User: How can a nanobody grip a surface that mixes acidic side chains, which are costly to pull out of water, with exposed aromatic rings? The target is a DUF4240 domain-containing protein from Actinomycetes.

Target sequence: MVEAALPKFLGNLRSAGEGLSAQELTDLDRVVERKLYDIDRADVQAVTDGSDDGFLYARGFIVAMGRDFYTAVAEDPETAVPDAECERMCYFFAHLHHERHGAFPDTGSGISRESCSNPAGWPR

Starting nanobody: QVQLVESGGGLVQAGGSLRLACIASGRSLSGLFIAWFRQAPGKEREFVAAIFMLVGIPYYGESVKGRFTISRDNAKNTVYLQMNRLKPEDTAVYFCAAVHGLPRYISDPKEYSFWGQGTQVTVSS

This is the structural model for those sequences.
């Protein structure tokens, strides 16, 4: 049921983004980037998807579901939905920025969206 | 360190098809943004197509849109460029290029850190 609503949600998000400036799109992309990074954790991967690409897409789903669900998963990874993915969320605003402005945004963050890139989330 | 090796170039008649491959080796290959550029004699390098390995989204230069298709095979760390309805104007050395993450400007060769040696494509009339 939640996954069935994702295409409509993403369509609405795209429509809402139509009027945003390059800076506003960059700011939104930075928010998504940080949210993906903060749940790049071994305990979250353990209950979602073990592959590098699959885990990124699982994190995309958690971000797409909104603040309450995101916070619940961040506090208790067992809240996550196994096998749920949203690839489109992972770079959504980056792609919209590129479509509108001919370039990808520079978030200036210095972090990566790749799985296992957040040192705090992966024990040695 | 990332190394890129192109293959599949050759001589083909106008209207024909050719498929190029770019094989990546090294580290952090899933995070690469991989592009094809081409250079005809006496001309600057021209962007052809690109794909982001992590999410598979393709990008095309205006002159090849609708005729060329870029695809990826992450298991083989390989990018393919299917070139259909080839024209003599497509004659060039085709280079594979890559960078970690997203380039600011996809069509700017200066955004790319790693380059292959190139493969010749010749389209006869």

Advisor: It has to cover the rings while leaving the charges solvated or paired. All structures and binding effects here are computed, not measured. Numbering runs sequentially along each chain, without an antibody scheme.

User: What does S30R+L54P do?

Advisor: Predicted binding is stronger. In CDR1, S30 has no steady contact, whereas arginine forms a salt bridge with target D52. In CDR2, proline keeps the backbone hydrogen bond to target Y57 but gives up leucine's packing against L56 and Y91. Framework R72 also gains a salt bridge to target E87. Neither swap can take sole credit, and both enter the running best.

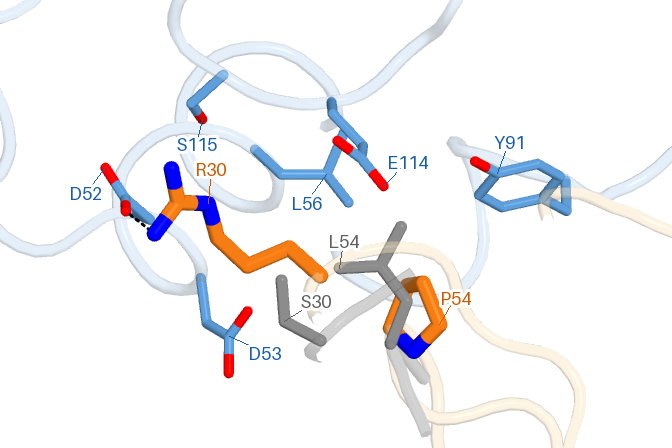
S30R+L54P near target D52, L56 and Y91, with old side chains gray, new ones orange and target residues blue. Only one of the repeated predictions is pictured each time, with dashes for its possible hydrogen bonds; the text follows the consensus of the predictions, so the two can differ.

User: And G31Y+P103M?

Advisor: It ranks far worse. G31 in CDR1 hydrogen-bonds through its backbone to target E114, and P103 in CDR3 only grazes target F104. With both replaced, no reliable pose emerges. Glycine and proline often set loop shape, so either swap might distort a loop.

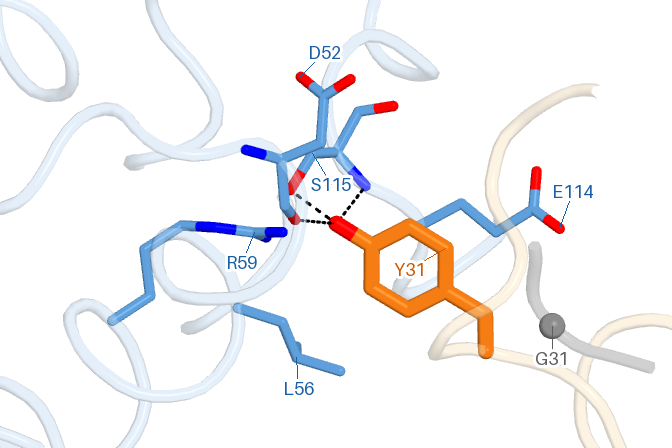
G31Y near target D52, L56 and E114.

User: What about Y59F in CDR2?

Advisor: It comes out far behind in the prediction. Y59 hydrogen-bonds to target H95 and lies against H98 and F104. Phenylalanine lacks the hydroxyl, but the variant has no dependable pose, so the cause remains unclear.

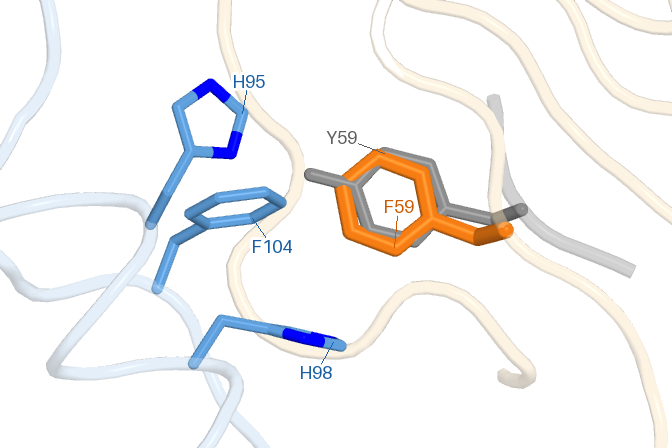
Y59F beside target H95, H98 and F104.

User: How does I106Y fare?

Advisor: Predicted affinity is much lower. This CDR3 isoleucine nestles against target H98 and F104, while the tyrosine variant cannot be placed with confidence. A longer, polar-tipped ring may not fit there.

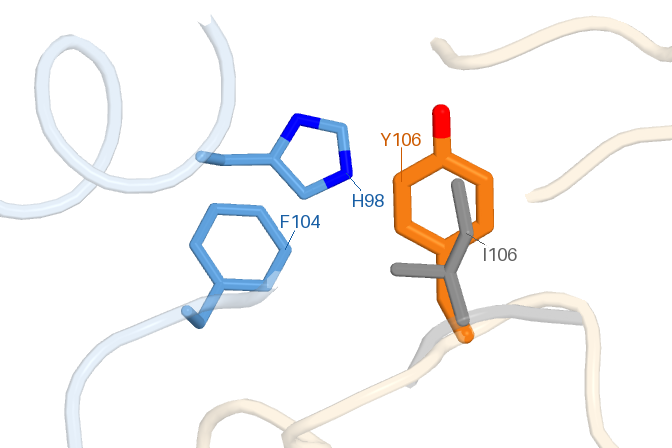
I106Y beside target H98 and F104.

User: What happens with E111Q?

Advisor: It is superior by the score and joins the running best. Neither residue at this CDR3 position steadily touches the target, and binder R104 loses its packing against target D106, so contacts don't explain the gain. Removing a negative charge may help against an acidic partner.

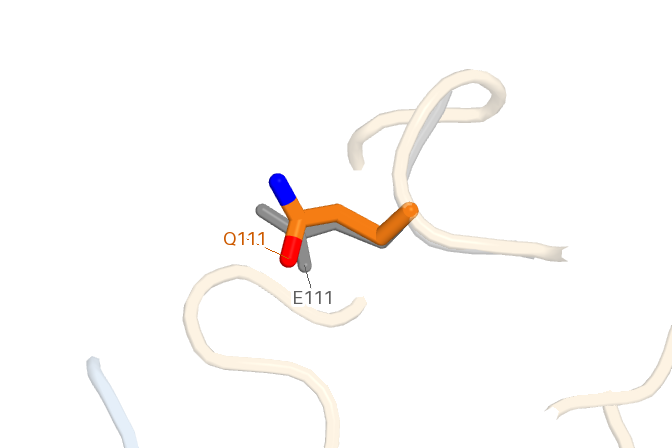
E111Q, with no target residue close enough to draw.

User: And V55N?

Advisor: Predicted binding is far weaker. Valine in CDR2 rests against target E87 and Y91, and asparagine leaves no trustworthy pose. A polar amide is probably a poor substitute for hydrocarbon against that ring.

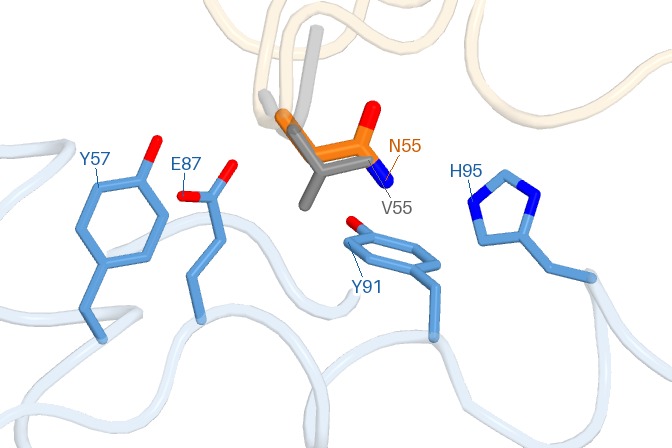
V55N near target E87, Y91 and H95.

User: What does Y59L change?

Advisor: The ranking is about level, and the running best keeps tyrosine. Leucine loses the hydrogen bond to target H95 but still covers H98 and F104, suggesting that packing is this position's main job.

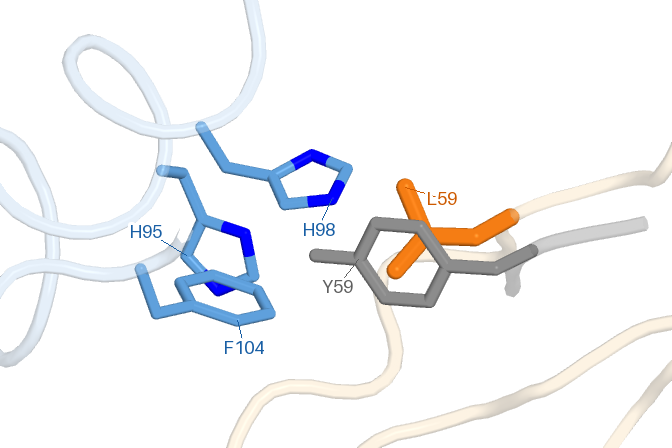
Y59L beside target H95, H98 and F104.

User: What about Y59F on the current running best?

Advisor: Predicted affinity is essentially unchanged, so Y59 stays. Phenylalanine gives up the hydrogen bond and leans on target H95, H98 and F104. The binder now carries Q111, but the earlier collapse may reflect an uncertain prediction rather than a need for the hydroxyl.

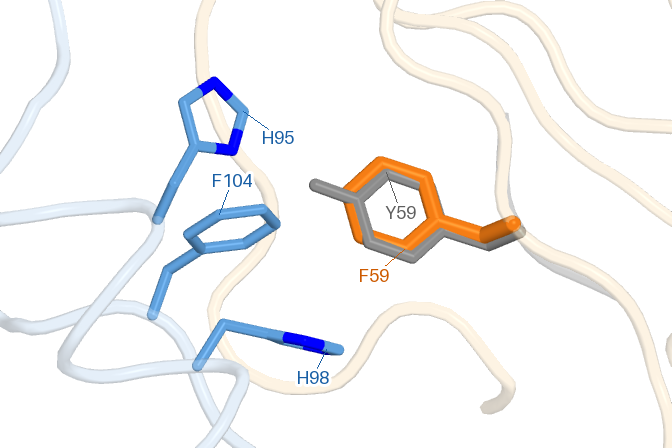
Y59F next to target H95, H98 and F104.

User: How does V55R do?

Advisor: It is far inferior by the score. Arginine makes a salt bridge with target E87 but abandons valine's contact with Y91. Binder R72 loses its own bridge to E87, and framework N74 loses its hydrogen bond to target D53. The new ion pair seems to displace existing interactions.

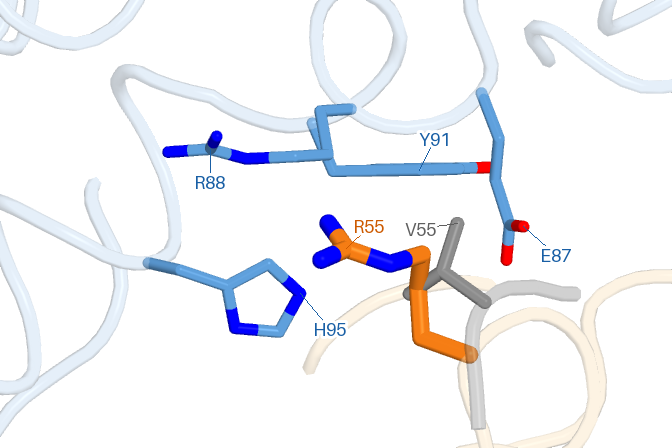
V55R near target E87, R88 and Y91.

User: And F52H?

Advisor: It ranks far better and enters the running best. Phenylalanine in CDR2 packs only against target Y91. Histidine keeps that contact, reaches H95 and hydrogen-bonds to it. Binder P54 also settles against target Y91, and binder Y59 against H95. A smaller ring with polar nitrogens plausibly suits this half-polar spot and lets the loop sit closer.

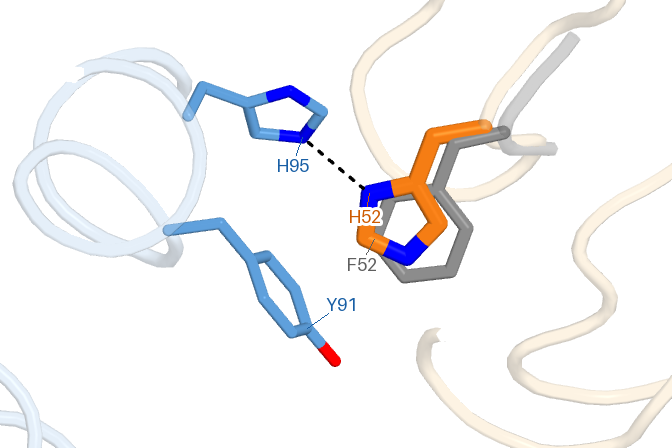
F52H beside target Y91 and H95.

User: What does R30D do?

Advisor: Predicted binding is weaker. The salt bridge to target D52 disappears, and the new aspartate sits near target D53, where like charges probably repel. R30 stays.

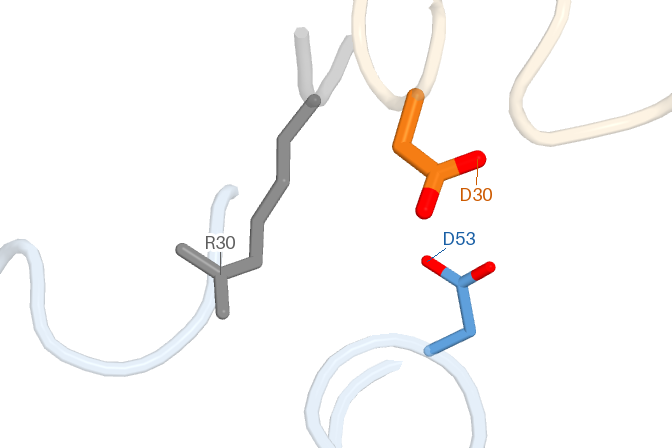
R30D near target D53, with the old binder laid onto the new pose.

User: And Y59F with H52 in place?

Advisor: It roughly ties in the prediction and is not carried forward. Packing against target H95, H98 and F104 survives without the hydrogen bond to H95, while binder R104 gains a hydrogen bond to the backbone of target F104. The hydroxyl again looks dispensable.

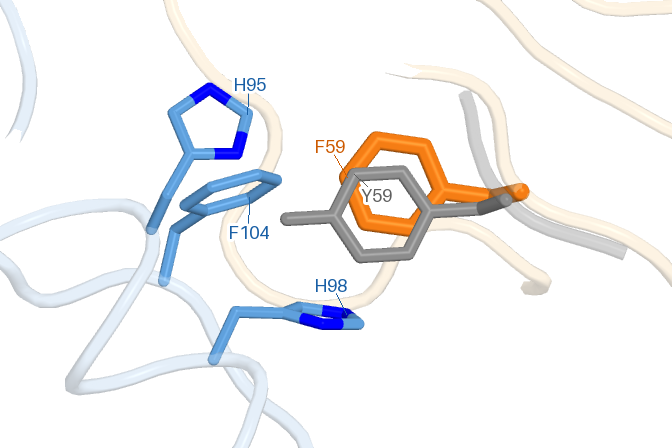
Y59F alongside target H95, H98 and F104.

User: What about H52F+P54L?

Advisor: Restoring these starting residues ranks worse. Phenylalanine keeps target Y91 but loses both packing and hydrogen bonding with H95. Leucine retains proline's contacts with target Y57, Y91 and E114 and adds L56, while binder R30 gains a salt bridge to target D53. Losing histidine is the likely cost, given F52H alone, though leucine's share is unresolved.

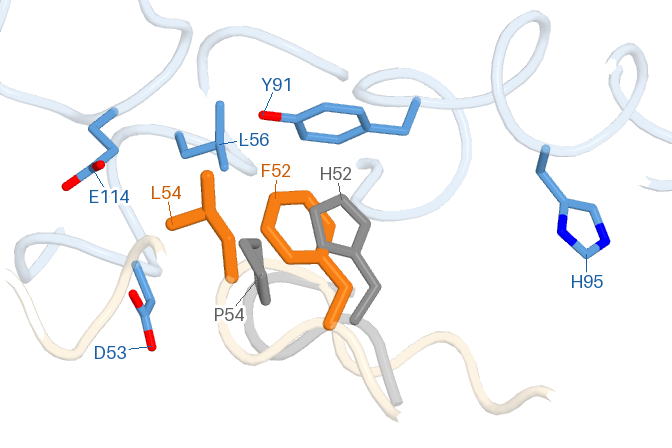
H52F+P54L near target L56, Y91 and H95.

User: How does R30M+L102F fare?

Advisor: Predicted affinity is much lower. Methionine trades the salt bridge with target D52 for packing against D53 and L56. In CDR3, phenylalanine keeps leucine's contacts with target Y91 and F104 and adds A94. The lost charge or a crowded ring could be responsible, but the pair doesn't separate them.

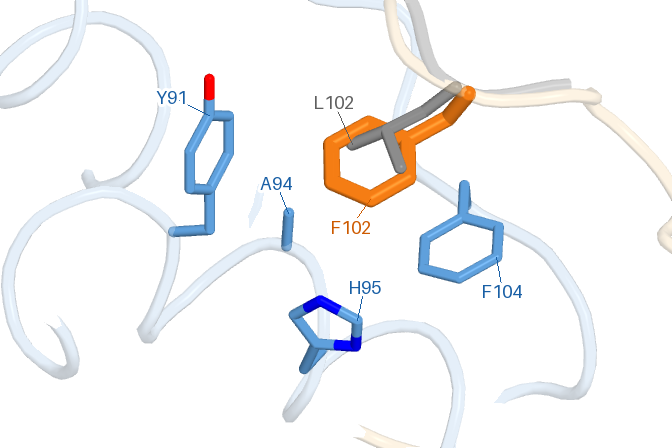
L102F near target Y91, A94 and F104.

User: And V55A+I57R?

Advisor: It falls far behind in the prediction. Alanine only brushes target E87, Y91 and H95, which valine packs against. Arginine, also in CDR2, touches target H95 as isoleucine does, with no salt bridge to offset its charge. Thinner packing fits the other losses at position 55, but either swap could contribute.

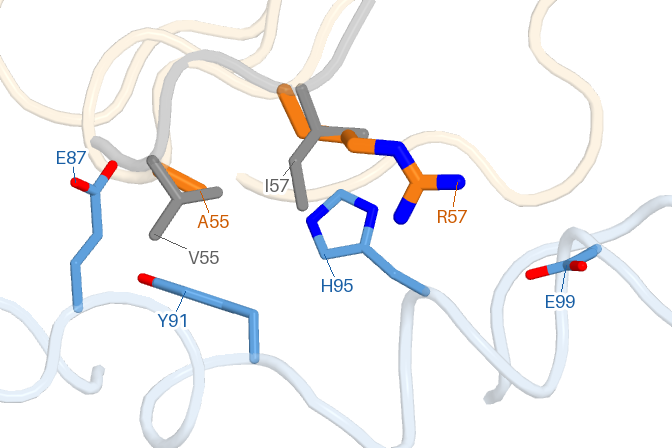
V55A+I57R near target E87, Y91 and H95.

User: Which design is best overall, and what does this target want?

Advisor: The best carries S30R+F52H+L54P+E111Q. It ranks far better than the start and has a confidently predicted interface.

Final nanobody: QVQLVESGGGLVQAGGSLRLACIASGRSLRGLFIAWFRQAPGKEREFVAAIHMPVGIPYYGESVKGRFTISRDNAKNTVYLQMNRLKPEDTAVYFCAAVHGLPRYISDPKQYSFWGQGTQVTVSS

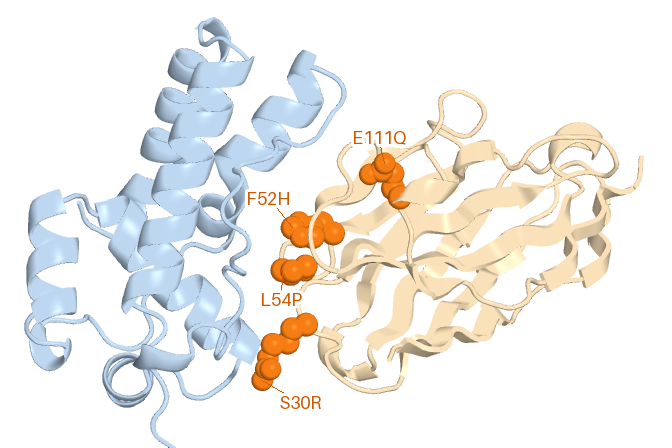
The final complex, with the target pale blue, the binder pale orange and side chains that differ from the start as orange spheres.

The predictions favor compact, mostly nonpolar side chains over the target's Y91, H95, H98 and F104. Binder V55 and I106 have the clearest support, with F33, I57 and L102 completing the cover. Position 52 prefers histidine, which both packs and hydrogen-bonds. Position 59 seems to need hydrophobic bulk: leucine roughly matches tyrosine, as does phenylalanine apart from one unexplained failure.

Around this core, the favored design pairs R30 with target D52, R72 with E87 and N74 with D53. Backbone hydrogen bonds join binder P54 to target Y57 and binder R104 to target F104. Away from the contacts, glutamine is preferred to glutamate at binder position 111.

The predictions disfavor an acid at binder position 30, asparagine or arginine at 55, and tyrosine at 106. They also count against G31Y+P103M, R30M+L102F and V55A+I57R, though only as pairs.